# Reshaping a helical minibinder for a bacterial DUF1842 protein

A proline sits between a threonine and a cysteine in one loop of our target, a bacterial DUF1842 domain-containing protein. Its rigid ring offers a small nonpolar surface in a site built mostly from loops.

Target sequence: MELLRKATARYRDINVALSEGWVQATPCVSGPMLGAMGIHFTLPGRIGDGQLKADEPELLIYEPIGNGKYRLVGVEYVVLKDEWEQSNPNGGAPVLEGHLLNFVGEPNRYGLPAFYEIHVWAWRDNPLGTFADFNTRVSCEKQPLADGTS

The starting minibinder has 69 residues and two helices: NEKELEKKIEKLKKKWNKAWKKYFKAQKELKKNGSPEDEEEVEELEIQAFALIIKYIMAAKKLEKALNQ

Backbone model:
């Protein structure tokens, strides 16, 4: 946790993330009754390298807070199953900081190859737990309209 | 081959931009009407946006591999 927070503290200013080449990968993703997953930003070179490093998350997670402003709330780690197995042929399923990553098999709702992922709410307390998929304290209600990203 | 991968990457970029436009239109309808059908469409477009950026990244990595052989 400390290594992750240290590595991502500068991204509390979203303009720092943008200047470093992070791009928005999703709109704000809400849950029906369990809060939200937030807005995911990715750095294109990190996904698909077959590696998981605690100080190099593949995604940053932001909450819209109104007036075009965003709050850093967490991160996500993602690795494709085949690339993980190529990099770790005898290692089994990935574990990060003592936590087993969630497996998303094929077929899946994304139309993607199988992958592993885990959310980490390092910047916003989650009553459901630090590694839960949704954070009840994160909301998509203040997401900008269509022109908010121009 | 490299040309086919380049075409796939450009096609994925176009699909991703189109999915975002559809998403914002669907979000306006959800805010206006609030129907269960609007909620389902917004959720599906959120999923499509994520899937498309991942597919783009995968295609870009395949092209990089091909150029290094």
């Amino acid at each position: 946790m400390e290594l992750l927070r240290k590595a991502t503290a500068r991204y509390r200013d979203i303009n720092v993330a943008l200047s470093e080449g992070w791009v928005q990968a999703t709109p704000c993703v809400s849950g029906p009754m369990l809060g939200a997953m937030g807005i995911h930003f990715t750095l294109p070179g990190r996904i698909g390298d077959g590696q998981l490093k605690a100080d190099e998350p593949e995604l940053l997670i932001y909450e819209p807070i109104g007036n075009g402003k965003y709050r850093l709330v967490g991160v996500e780690y993602v690795v494709l199953k085949d690339e993980w197995e190529q990099s770790n042929p005898n290692g089994g399923a990935p574990v990060l900081e003592g936590h087993l990553l969630n497996f998303v098999g094929e077929p899946n709702r994304y139309g993607l190859p199988a992958f592993y992922e885990i959310h980490v709410w390092a910047w916003r307390d989650n009553p459901l737990g630090t590694f839960a998929d949704f954070n009840t304290r994160v909301s998509c209600e203040k997401q900008p309209l269509a022109d908010g990203t121009s | 081959n490299e040309k086919e991968l380049e075409k796939k990457i450009e096609k994925l970029k176009k699909k991703w931009n189109k999915a975002w436009k559809k998403y914002f239109k669907a979000q306006k309808e959800l805010k206006k009407n609030g129907s269960p059908e609007d909620e389902e469409e917004v959720e599906e477009l959120e999923i499509q946006a994520f899937a498309l950026i991942i597919k783009y990244i995968m295609a870009a990595k395949k092209l990089e591999k091909a150029l290094n052989q």

Nothing here has been tested at the bench: all structures and all changes in binding are computed. Each mutant is compared with the parent, the best design so far, and succeeds it only by ranking higher.

## A49T

Binder A49 lies in helix 2. Its contacts are unknown, because the starting design has no reliable placement on the target. With threonine here, predicted binding is greatly improved.

The binder now adopts a defined pose, with T49 against target P27. The branched side chain probably reaches the proline ring better than alanine's lone methyl. This mutant becomes the parent.

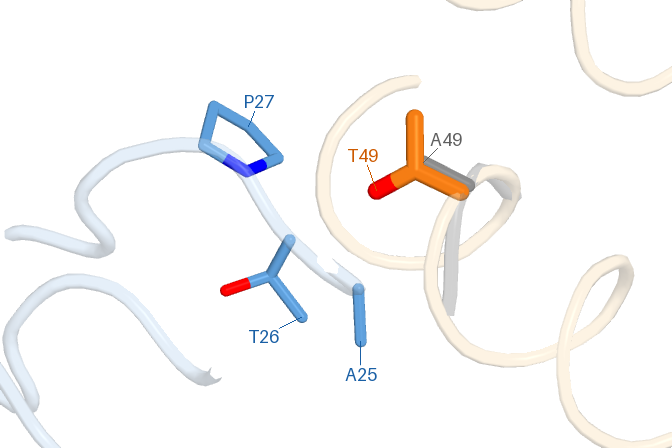
A49T near target A25, T26 and P27, with the old side chain gray, the new one orange and target residues blue. The close-ups each come from a single predicted structure, whose polar contacts are dashed; the description keeps to bonds found in a majority of the models.

## W20M

In helix 1, binder W20 covers target Q24, T26 and P27. Changing it to methionine leaves predicted binding essentially unchanged, so the parent stays.

M20 touches only P27, but binder W16 gains packing with target Q24 and a hydrogen bond to the A25 backbone, while binder F50 reaches target F115. These gains may offset the missing ring.

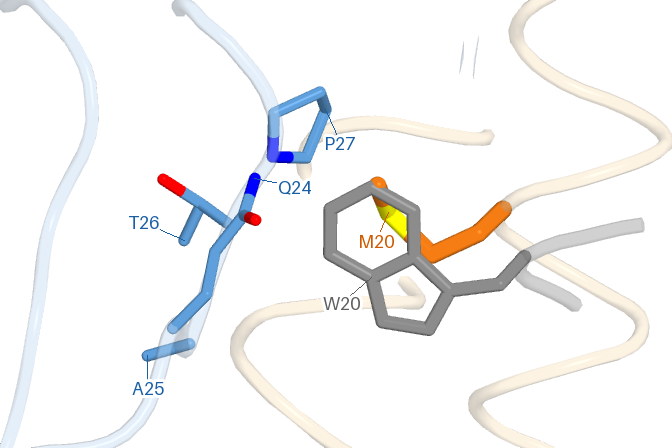
W20M beside target Q24, A25, T26 and P27.

## I57S

Binder I57, in helix 2, rests against target P44 and I47. The serine mutant comes out behind in the prediction.

S57 hydrogen-bonds to the backbone of target G45, and nearby binder residues gain packing, but binder K61 loses its hydrogen bond to target G48. In this parent, the new contacts apparently cannot repay the lost nonpolar surface.

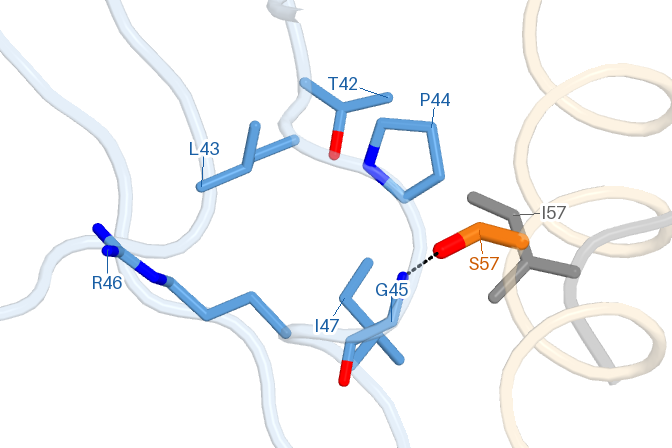
I57S along the target segment from T42 to I47.

## F50K

Binder F50 reaches from helix 2 to target T26, Y110 and L112. Lysine in its place sharply reduces predicted binding.

No dependable pose remains. Exchanging an aromatic ring for a charge among largely nonpolar neighbors is probably costly.

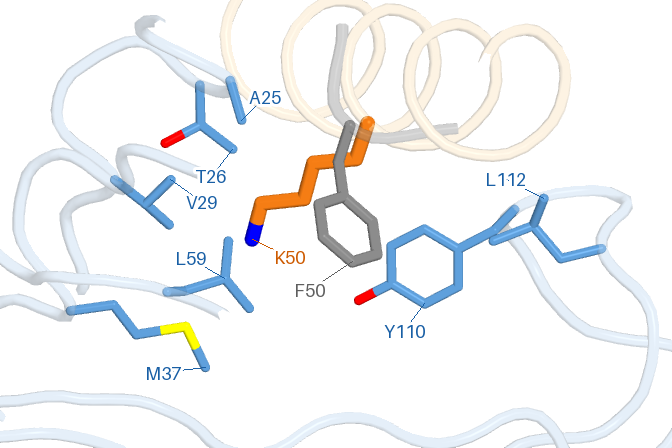
F50K overlaid on the parent's pose, near target T26, Y110 and L112.

## F24Q

On helix 1, binder F24 lies against target L145 and A146. The glutamine mutant ranks far lower.

Its placement becomes uncertain, suggesting that this parent relies on the ring to hold helix 1 against the target's C-terminal stretch.

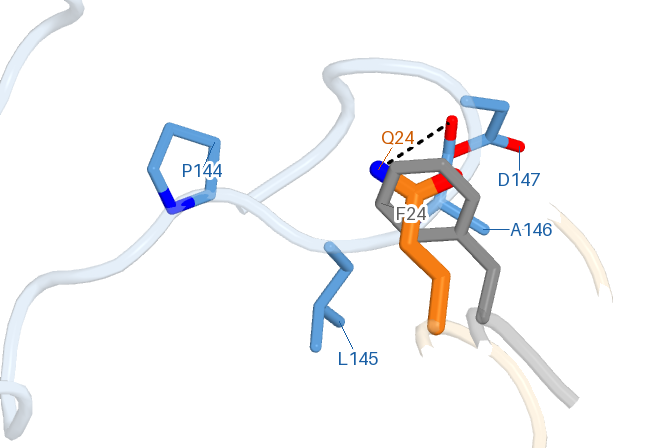
F24Q beside target P144, L145, A146 and D147.

## F24L, E46I and I53L

Binder F24 contacts target L145 and A146, while in helix 2, E46 meets target P27 and V29, and I53 meets target A25. Replacing all three puts the mutant far behind in the prediction.

No convincing pose emerges. Although each new side chain is hydrophobic, its shape may fit poorly; the loss cannot be assigned to any one replacement.

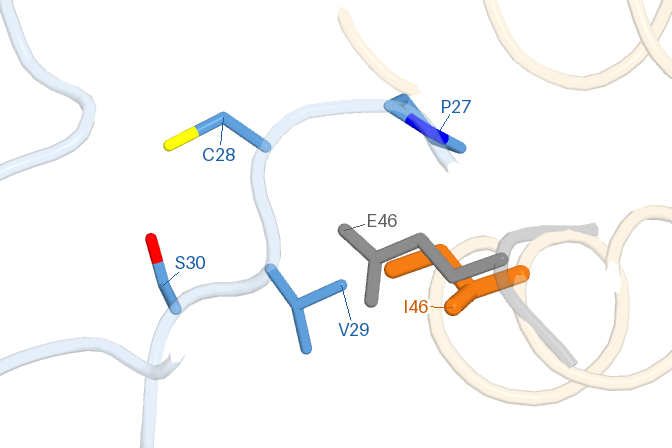
E46I near target P27, C28, V29 and S30.

## W16H, F24L and K31V

These replacements all fall in helix 1, where W16 grazes target Q24 and A25, F24 meets target L145 and A146, and K31 also touches L145. Predicted binding is strongly reduced.

The binder again lacks a settled position. F24L is common to this mutant and the previous one, which makes it a suspect, but it is not tested alone.

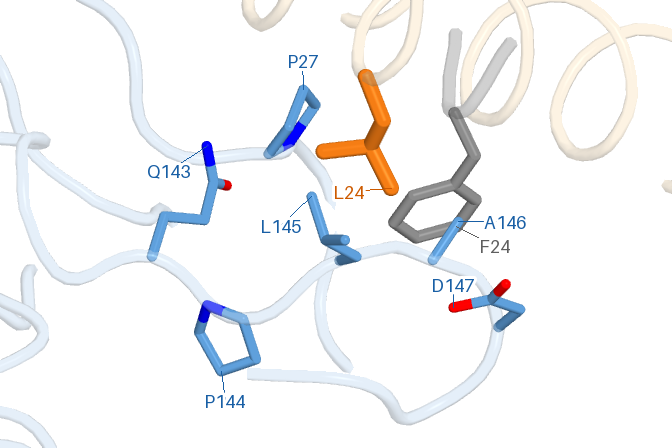
F24L near target Q143, P144, L145 and A146.

## E43D

Binder E43, in helix 2, forms a salt bridge with target R109. The shorter aspartate ranks about level with the parent, which is kept.

D43 makes the same bridge, so either acid seems able to reach the flexible arginine. Binder K61 loses its hydrogen bond to target G48 without evident cost.

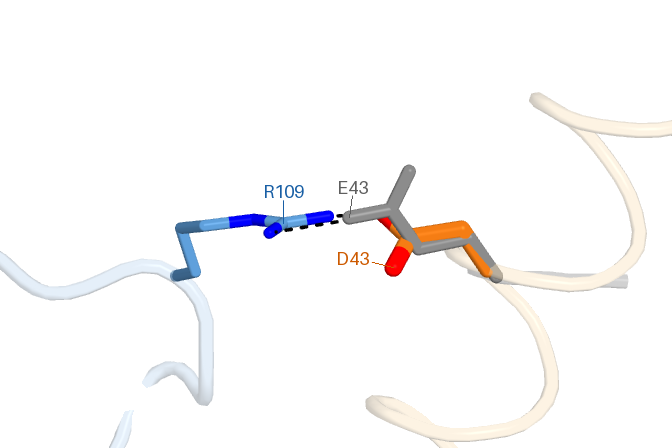
E43D beside target R109.

## F50L

Leucine keeps binder position 50 nonpolar, where phenylalanine contacts target T26, Y110 and L112. Predicted binding is reduced, though less severely than with lysine.

L50 retains only T26. Binder W16 gains a hydrogen bond to target A25, but the salt bridge from binder E43 disappears. Spanning this patch seems to take the ring's breadth as well as its hydrophobicity.

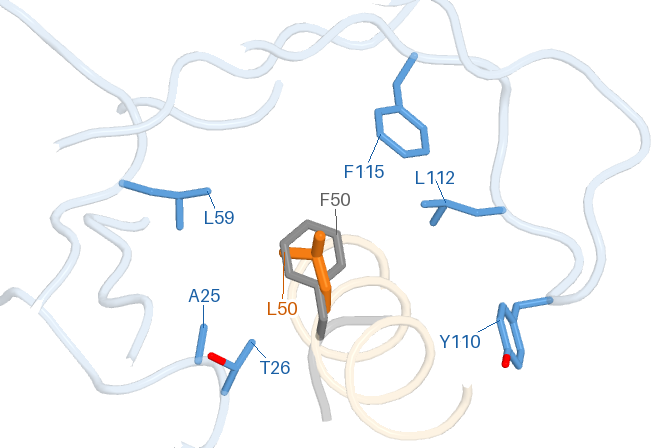
F50L among target T26, Y110, L112 and F115.

## E46D, F50S and M58Y

Along helix 2, E46 touches target P27 and V29, F50 touches target T26, Y110 and L112, and M58 touches target L80 and P113. The triple mutant ranks far below the parent.

It cannot be placed reliably. F50S is a plausible cause, given the other results at that position, but its companions may contribute.

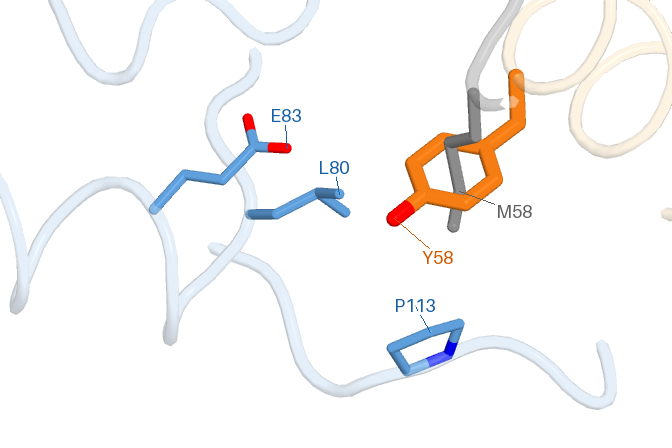
M58Y near target L80, E83 and P113.

## W20S

Serine replaces the binder tryptophan that covers target Q24, T26 and P27. In the prediction, this mutant falls far behind and has no clear pose.

Since methionine is tolerated, the likely requirement is enough nonpolar reach to meet P27, which serine lacks.

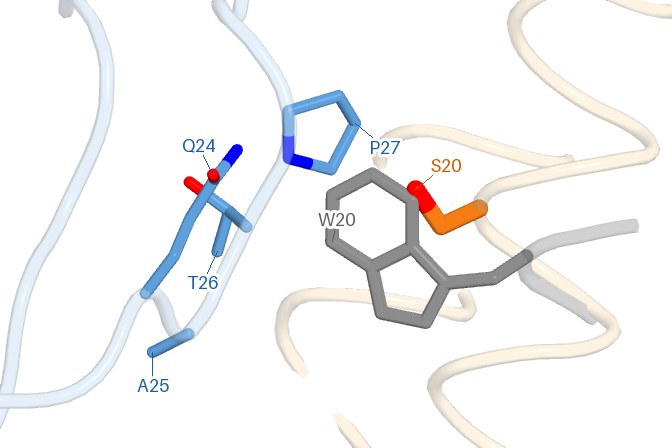
W20S beside target Q24, A25, T26 and P27.

## A51L

Binder A51, in helix 2, sits against target Y110. Enlarging it to leucine greatly reduces predicted binding.

The pose is no longer well defined. Alanine already reaches the tyrosine, so a larger side chain probably crowds it and pushes the helix away.

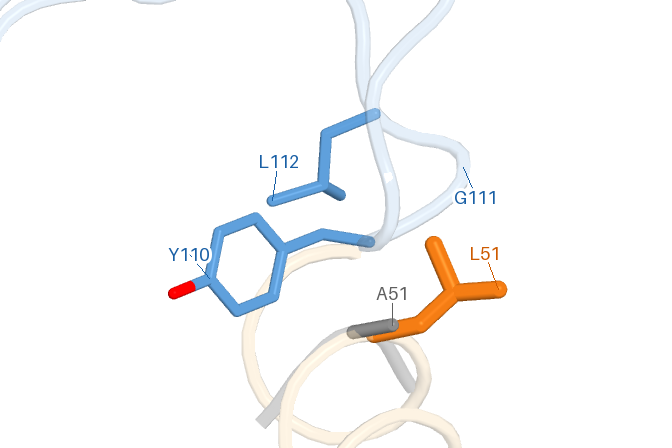
A51L beside target Y110, G111 and L112.

## Q27Y

Binder Q27, in helix 1, only brushes target Q143. With tyrosine, predicted binding is improved.

Y27 lies against target Q143 and L145 and hydrogen-bonds to the C140 backbone. A broad ring tipped with a hydroxyl can do both jobs, which likely explains the gain, although binder K61 loses its hydrogen bond to target G48. The new parent carries A49T and Q27Y.

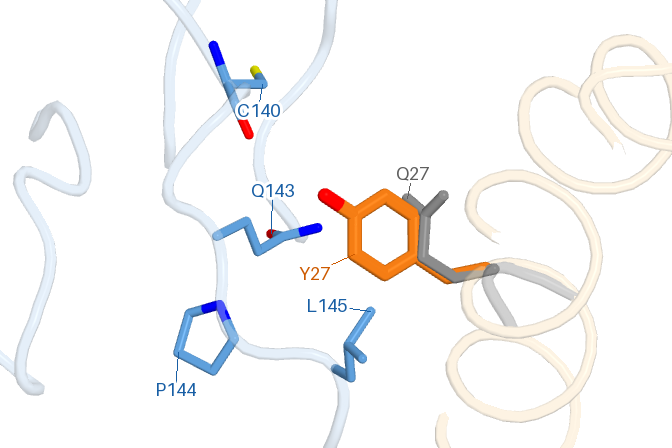
Q27Y near target C140, Q143, P144 and L145.

## F24Q, I57S and A60V

In this parent, F24 contacts target L145, A146 and D147, I57 contacts target P44 and I47, and A60 in helix 2 has no consistent partner. The combined mutant comes out ahead in the prediction and becomes the parent.

Binder Q24 only skims target A146, but S57 hydrogen-bonds to the backbone of target G45 and I47, and V60 meets target P44 and G45. Binder W16 settles against target Q24 and A25, while W20, F50 and M58 lose some contact.

F24Q and I57S each rank lower alone in the earlier parent, so context matters. Perhaps Y27 now secures helix 1 while V60 restores packing beside the serine, but no mutant separates these effects.

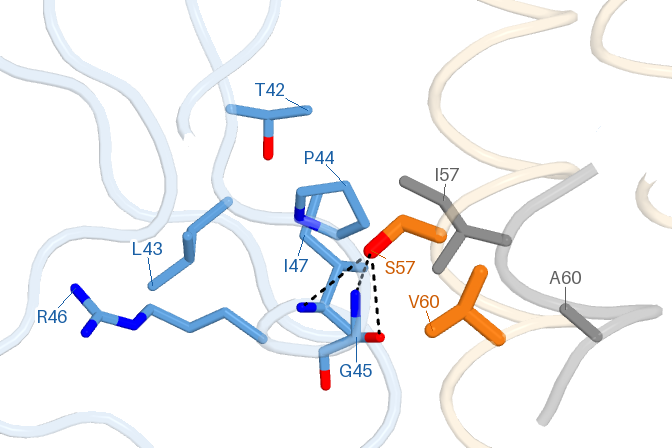
I57S and A60V beside target P44, G45, R46 and I47.

## K61R

Binder K61, in helix 2, lies along target G45, G48 and D49. Arginine makes no appreciable difference to predicted binding and is not carried forward.

R61 keeps these contacts and adds a hydrogen bond to the G48 backbone. That bond comes and goes without tracking the ranking, so it probably contributes little.

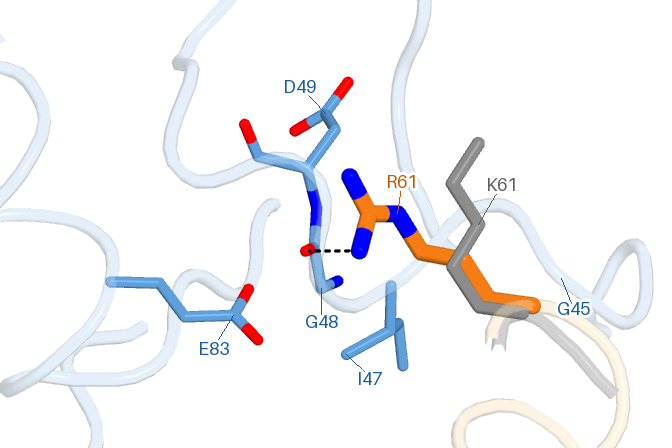
K61R near target G45, G48 and D49.

## I47D

Binder I47, in helix 2, leans on target R109 and Y110. The aspartate mutant ranks about the same, leaving the parent in place.

D47 keeps both contacts and forms a salt bridge with R109, while binder F50 and A51 gain contact with target L112. However, binder E43 loses its own bridge, so one acid may simply stand in for another.

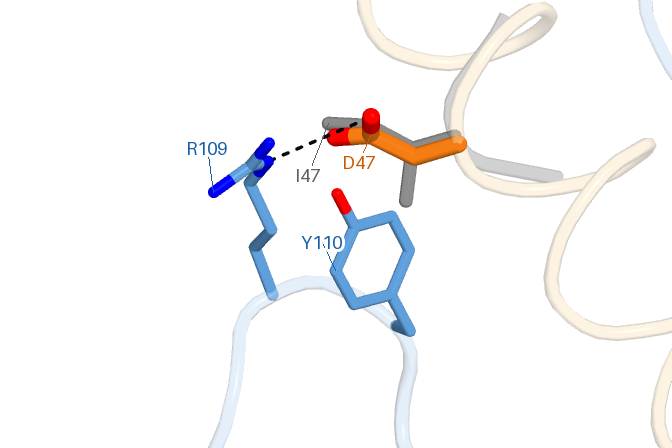
I47D beside target R109 and Y110.

## N68A

Binder N68, in the loop at the chain's end, has no lasting target contact. Predicted binding is effectively unchanged with alanine, and the parent is retained.

A68 also stays clear of the target, which likely explains the indifference.

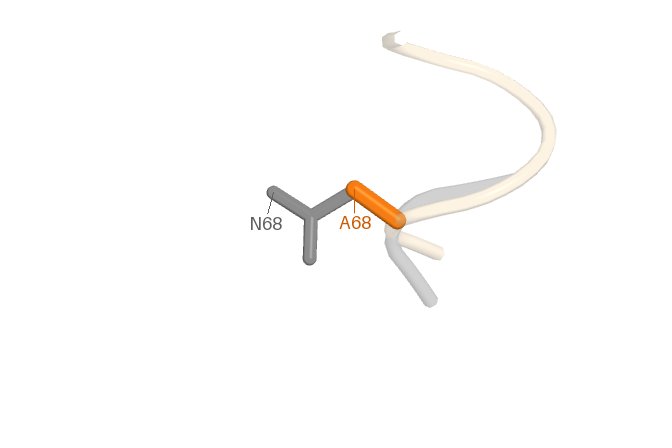
N68A, with no target residue close enough to be drawn.

## The resulting design

The best design carries F24Q, Q27Y, A49T, I57S and A60V. It ranks far above the start and has a confidently predicted interface.

Its sequence: NEKELEKKIEKLKKKWNKAWKKYQKAYKELKKNGSPEDEEEVEELEIQTFALIIKYSMAVKKLEKALNQ

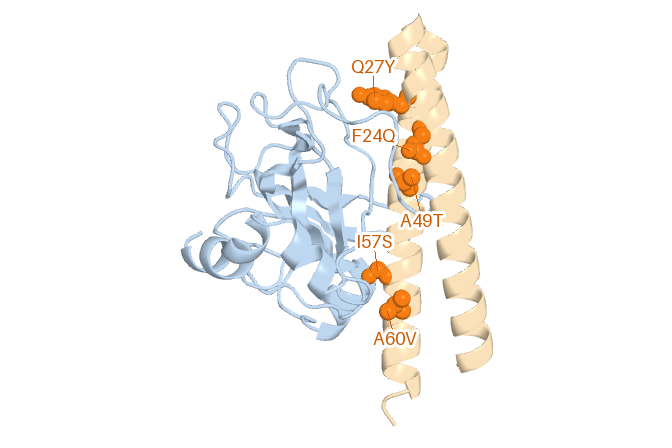
The final complex, with the target pale blue, the binder pale orange and side chains that differ from the start as orange spheres.

## What this target wants

The predictions favor close packing around target P27, supplied by threonine at binder position 49 and a sizable nonpolar residue at 20, either tryptophan or methionine. Binder W16, Y23 and I53 also contact this loop. Near target Y110, they favor phenylalanine at binder position 50 and a small alanine at 51. An acid at 43 or 47 can pair with target R109, but supplying both brings no predicted gain.

At the target's C-terminal stretch, the predictions favor binder Y27, which combines packing with a backbone hydrogen bond. Along the target's P44 loop, binder S57 and V60 divide those jobs, with lysine or arginine at 61. That pair and binder Q24 are supported only as a set, in a parent containing Y27.

The predictions disfavor lysine or leucine at binder position 50, serine at 20, added bulk at 51, and removing F24 or I57 without compensating contacts.